# Substitutions in a minibinder against a bacterial rhodanese-like domain-containing protein

Target, a bacterial rhodanese-like domain-containing protein: MKYLFLLLLTLNAFALDFTKDDLSIVKANFKSGKAVIIDTRSQREWNKGHVNGAKRYEVSDLKKLREKGELEKNIPKDKIIYTHCMAGYRAKRAAEILKERGYDVRPLKKGYPDLIKAGFPKK

Starting binder: SKKEREENELTLKILKIRRKMIEKKMVKTTKKIIKLTKKLANMKNDDDNEDARKATKDKIGLAKMKLTALIKRKAFVEAVIAMVEADL

All structures and effects described here came from computational prediction, and none was measured.

## 1. L70→A

L70, in the binder's second helix, had no consistent contact with the target. Replacing it with alanine was predicted to be harmless, and the starting binder remained the reference. A70 made no steady contact either, which probably explained the tolerance, although binder F76 now touched target F14.

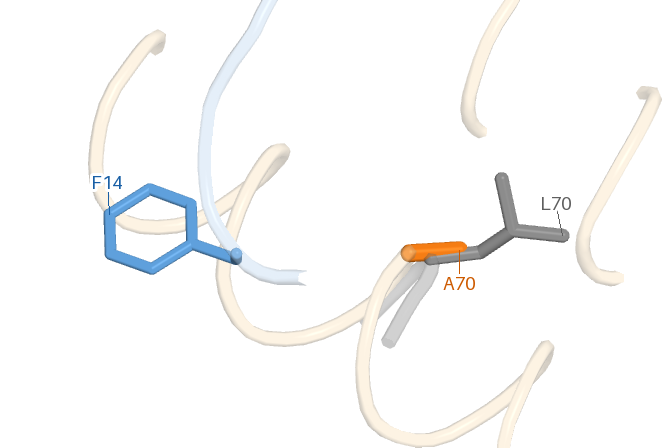
L70→A with target F14, showing the old side chain in gray, the new one in orange and target residues in blue. Throughout, dashed lines are the polar contacts of just the one model drawn; the text goes by what most predictions agree on, which may be fewer bonds.

## 2. D58→M

Binder D58, in the second helix, formed a salt bridge with target R90. The methionine design ranked worse and could not be placed reliably on the target. Removing the negative charge that complemented R90 was the likely cause.

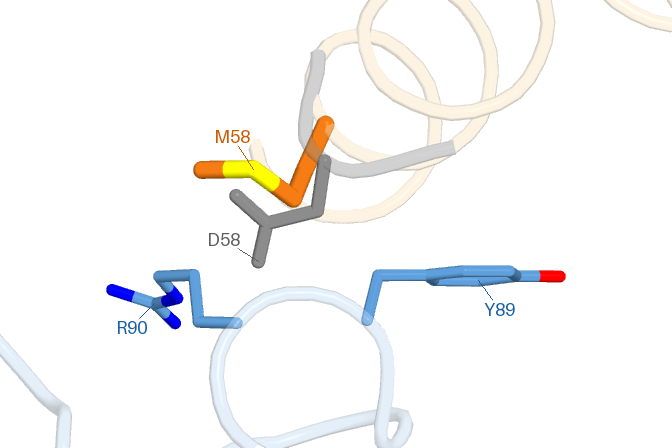
D58→M with target Y89 and R90.

## 3. E7→L and M65→R

In the binder's first helix, E7 lay against target M1; in its second, M65 rested on target Y89 and K92. Predicted affinity was lower, and the binding mode became uncertain. Arginine may have been repelled by K92, but the substitutions were not tested separately.

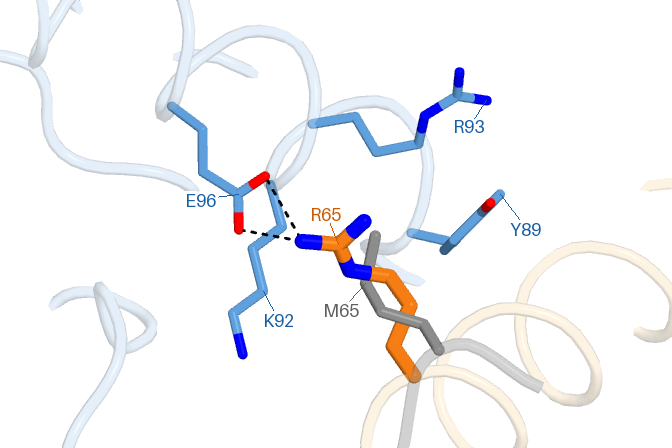
M65→R with target Y89, K92, R93 and E96.

## 4. R18→Y and M83→W

Binder R18, in the first helix, hydrogen-bonded to the target's L7 backbone and T10 and touched L7 and L11. Binder M83, in the second, contacted target Y3 and L6. This design was inferior by the score and lacked a dependable pose. Either rigid aromatic ring might have fitted poorly where a flexible chain had been.

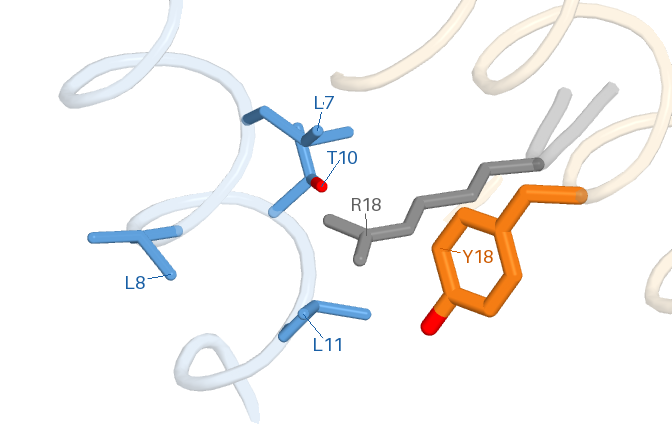
R18→Y with target L7, L8, T10 and L11.

## 5. L62→A

L62, midway along the binder's second helix, sat against target F18 and Y89. With alanine the modelled interface deteriorated, and no clear placement emerged. A methyl group was presumably too small to cover these aromatic side chains.

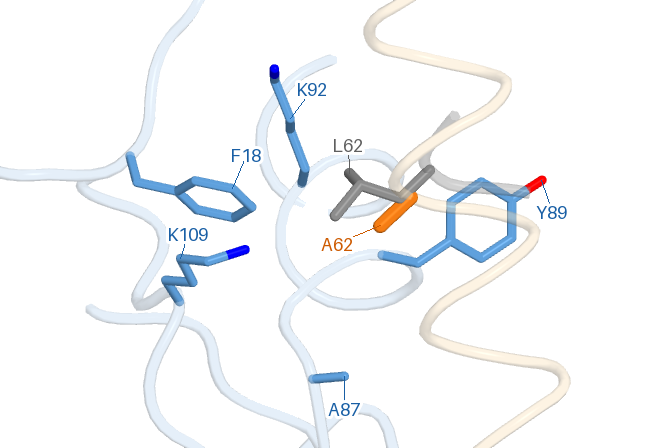
L62→A with target F18, A87, Y89, K92 and K109.

## 6. E7→M and L15→E

Binder E7 touched target M1, while L15, also in the first helix, contacted target L7 and T10. The pair was predicted to be harmful and left the complex poorly defined. A carboxylate beside hydrophobic L7 was a plausible liability, though its effect was not isolated.

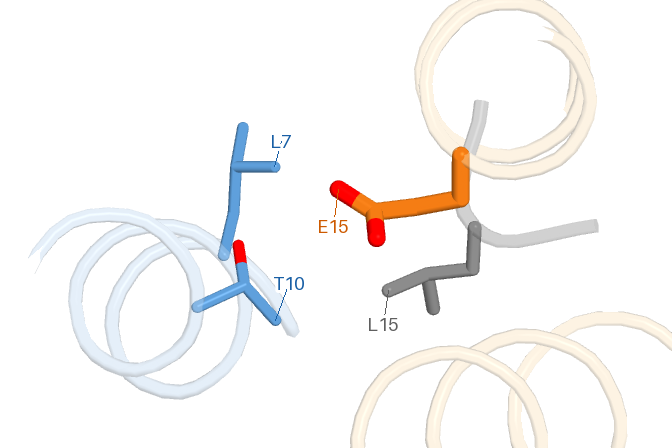
L15→E with target L7 and T10.

## 7. G61→M

G61, in the binder's second helix, only grazed target Y89. The methionine design ranked about level with the reference and was not kept. M61 leaned on Y89, so there appeared to be room for a side chain but little benefit from this one.

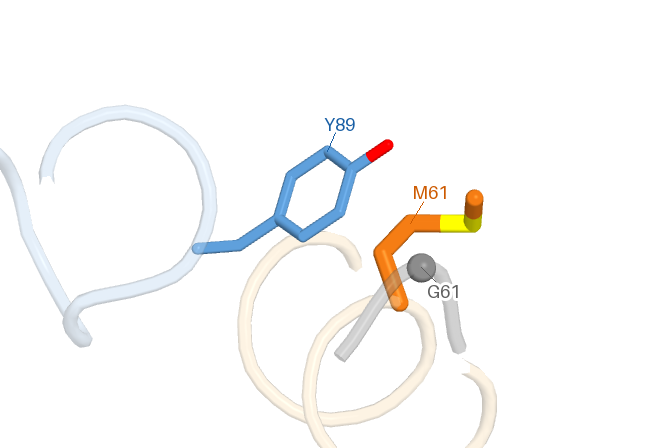
G61→M with target Y89.

## 8. R18→Q and M83→S

Binder R18 supplied hydrogen bonds to the target's L7 backbone and T10, and binder M83 covered target Y3 and L6. This design ranked worse, with no trustworthy pose. Glutamine may have lacked arginine's reach, or serine methionine's nonpolar surface; the two could not be distinguished.

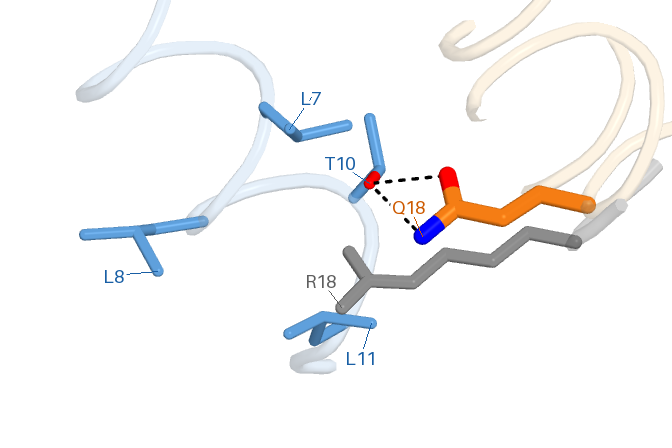
R18→Q with target L7, L8, T10 and L11.

## 9. L62→D

Aspartate replaced the binder leucine that contacted target F18 and Y89. Predicted affinity was lower, and the binder's placement was unresolved. As with alanine, hydrophobic contact was probably lost, here with the added cost of a charge against aromatic rings.

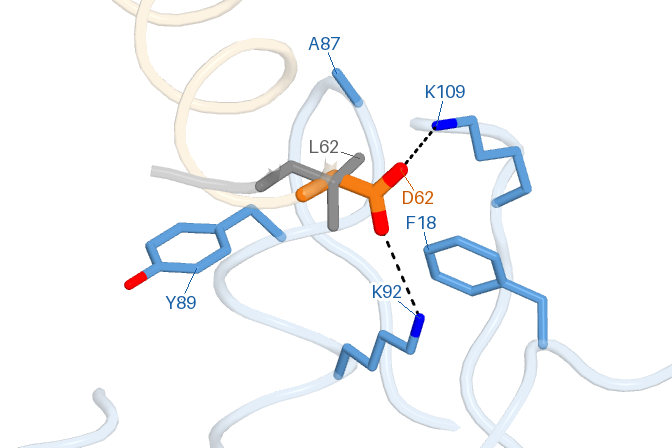
L62→D with target F18, A87, Y89, K92 and K109.

## 10. F76→H

F76, in the binder's second helix, rested on target L9 and T10. The histidine design was inferior by the score and gave no reliable complex. Its smaller, more polar ring likely suited this largely hydrophobic target helix less well.

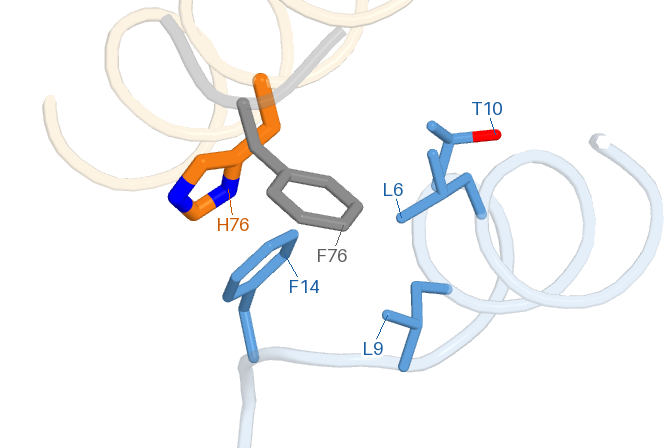
F76→H with target L6, L9, T10 and F14.

## 11. D51→N

Binder D51, early in the second helix, formed a salt bridge with target K48. With asparagine the modelled interface improved, and this design became the reference.

N51 gave up the salt bridge and contacted target M86. Target K48 gained a backbone hydrogen bond with binder D47 and contact with binder E50. Binder D58 gained a hydrogen bond to the target's M86 backbone, while binder R18 lost its packing against target L7. A neutral amide may have sat more easily beside methionine, letting the helix settle against that loop.

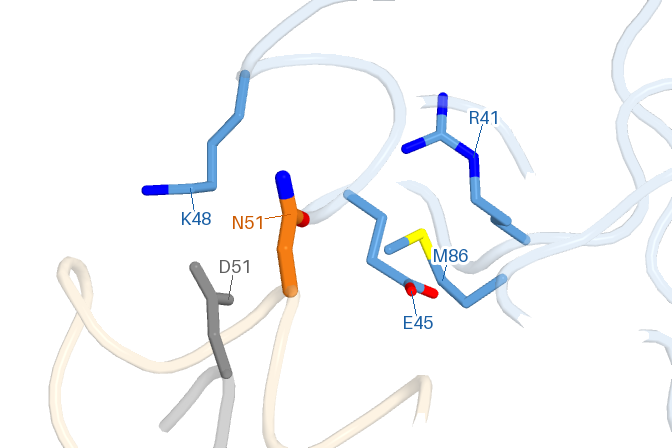
D51→N with target R41, E45, K48 and M86.

## 12. D58→E

In the new reference, binder D58 hydrogen-bonded to the backbone of target M86 and A87, touched A87 and Y89, and paired with R90. Glutamate left predicted affinity essentially unchanged and was not kept.

The longer side chain retained these interactions, adding contact with target C85 and M86 and hydrogen bonds to the G88 and Y89 backbone. Binder K54 formed a salt bridge with target E45, and target K48 exchanged its D47 bond and E50 packing for a salt bridge with binder E50. The added contacts brought no evident net gain.

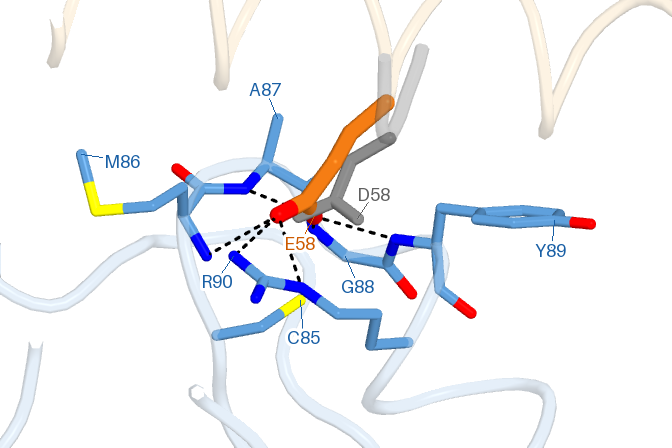
D58→E with target C85, M86, A87, G88, Y89 and R90.

## 13. G61→A

Binder G61 made only marginal contact with target Y89. Alanine was predicted to be harmful. A61 touched Y89, and contacts shifted elsewhere: binder T11 left target L7 as binder R18 returned to it. The contacts did not explain the decline, and simple crowding seemed unlikely, since the larger methionine had been tolerated in the starting binder.

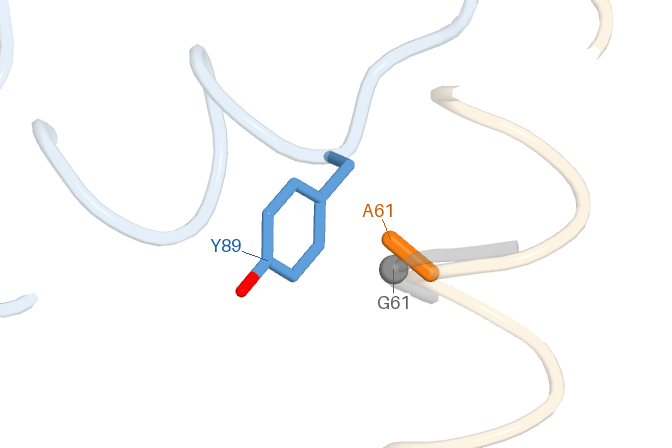
G61→A with target Y89.

## 14. L62→Y

Binder L62 lay against target F18, G88 and Y89 in the reference. The tyrosine design ranked far worse and had no well-defined pose. Together with the alanine and aspartate results, this suggested a site needing a nonpolar side chain of about leucine's size.

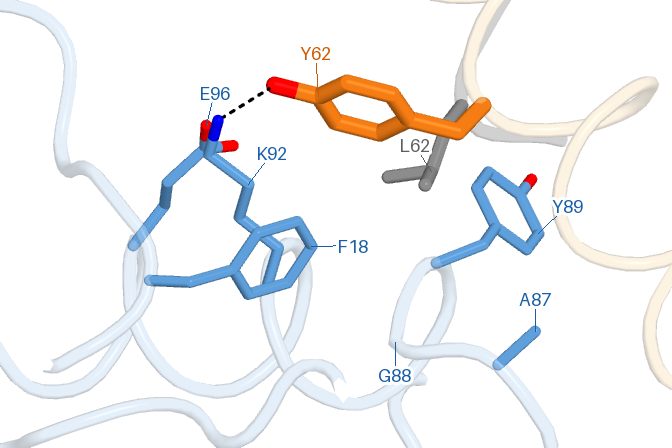
L62→Y with target F18, A87, G88, Y89, K92 and E96.

## 15. K54→I and D58→E

Binder K54, in the second helix, touched target E45 and lay near the like-charged target R90. Binder D58 paired with R90 and bonded to the target's M86 and A87 backbone. Predicted affinity was much higher, and both substitutions were carried into a new reference.

I54 contacted target E45 and M86. E58 kept the salt bridge and hydrogen-bonded to the target backbone from M86 through R90, where a loop entered a helix and could offer amide groups to a carboxylate. Binder E50 gained a salt bridge with target K48, and binder R73 a hydrogen bond to the target's T10 backbone, while a few other contacts lapsed.

Because D58→E alone had been neutral, the gain evidently required K54→I, though possibly only in combination. Isoleucine probably relieved repulsion from R90 while giving M86 a hydrophobic partner.

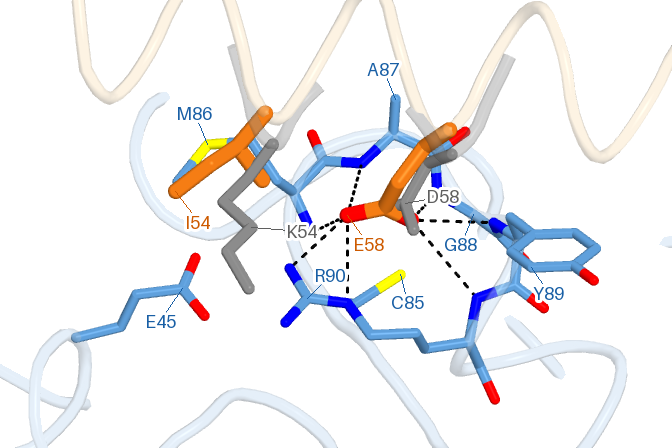
K54→I and D58→E with target E45 and C85 through R90.

## 16. E7→M and L62→M

Binder E7 contacted target M1, and binder L62 contacted target F18, G88 and Y89. The modelled interface deteriorated. M7 still touched M1, but M62 kept only F18 and Y89, and binder E58 lost its bond to the target's R90 backbone. Methionine may have filled leucine's site less snugly, although M7 could have contributed.

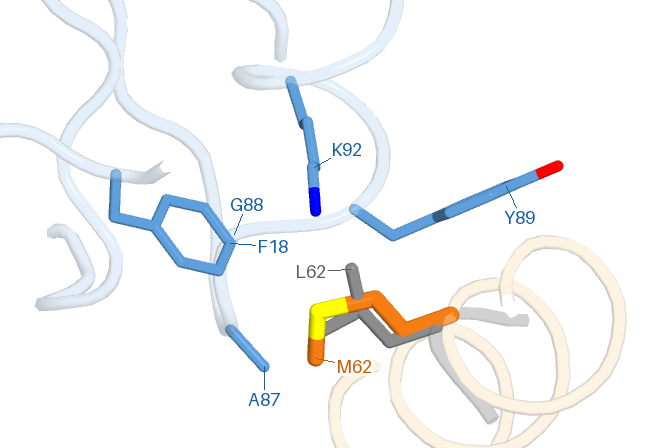
L62→M with target F18, A87, G88, Y89 and K92.

## 17. N8→L and E58→F

Binder N8, in the first helix, rested on target Y3, and binder E58 engaged the target's M86–R90 backbone and R90 side chain. This design was far inferior by the score and could not be positioned with confidence. Phenylalanine could supply neither the hydrogen bonds nor the charge, making it the likelier cause, though N8→L was not tested alone.

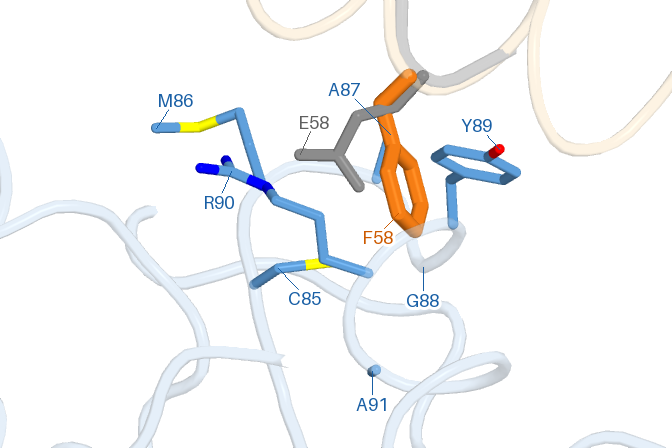
E58→F, overlaid on the reference pose, with target C85 through A91.

## 18. E58→D and V80→I

Binder E58 spanned target C85 through R90, and V80, late in the binder's second helix, touched target L6. Predicted affinity was much lower. I80 still contacted L6, and D58 kept the R90 salt bridge, but its backbone hydrogen bonds reached only M86 and A87. Glutamate's length may have mattered once I54 was present, since the two acids had ranked alike beside K54. A penalty from the bulkier I80 could not be excluded.

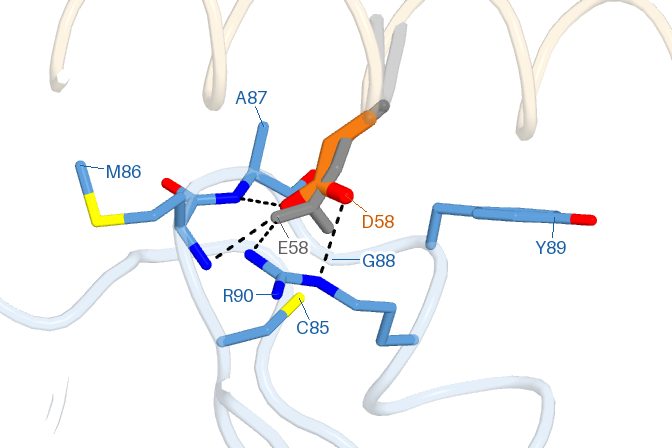
E58→D with target C85, M86, A87, G88, Y89 and R90.

## 19. A55→M and F76→Y

In the binder's second helix, A55 lightly brushed target M86 and A87, and F76 contacted target L9 and T10. The pair was predicted to be harmless but no better, and was not kept. M55 lay against M86 and A87, while Y76 retained the ring's contacts and hydrogen-bonded to the target's L6 backbone. Loss of the bond between binder E58 and the target's R90 backbone may have offset these additions.

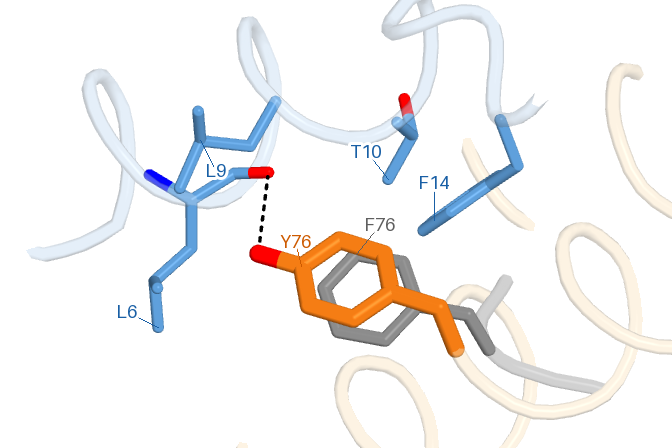
F76→Y with target L6, L9, T10 and F14.

## Final design and what the predictions favored

Design 15, carrying D51→N, K54→I and D58→E, was the best overall. It ranked far better than the starting binder and had a confidently predicted interface.

Final binder: SKKEREENELTLKILKIRRKMIEKKMVKTTKKIIKLTKKLANMKNDDDNENARIATKEKIGLAKMKLTALIKRKAFVEAVIAMVEADL

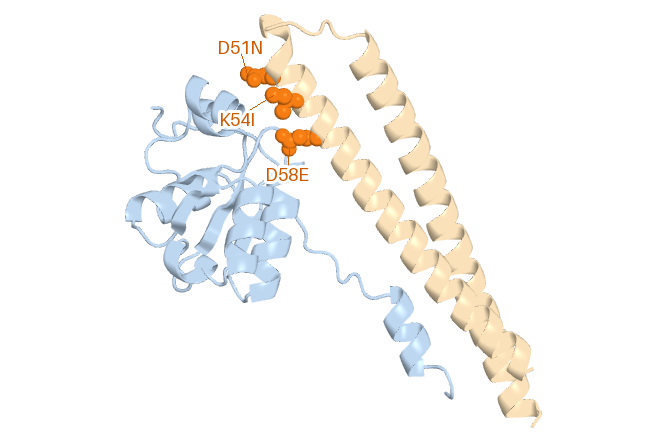
The whole final complex, with the target in pale blue, the binder in pale orange and side chains that differ from the start as orange spheres.

The predictions favored a binder anchored on target C85–R90. They preferred glutamate at binder position 58, reaching both the backbone and R90, combined with hydrophobic I54 and neutral N51 beside target M86. Leucine at binder position 62 best suited target F18 and Y89, and adding a side chain at position 61 brought no benefit.

Along the target's N-terminal segment, they favored a six-membered aromatic ring at binder position 76 against L9 and T10. Retaining binder L15, R18 and M83 on that segment, and M65 on target Y89 and K92, also appeared prudent, although these were changed only in paired substitutions. The predictions argued against uncharged hydrophobic residues at binder position 58, lysine at 54 near target R90, histidine at 76, and small, charged or bulky aromatic side chains at 62.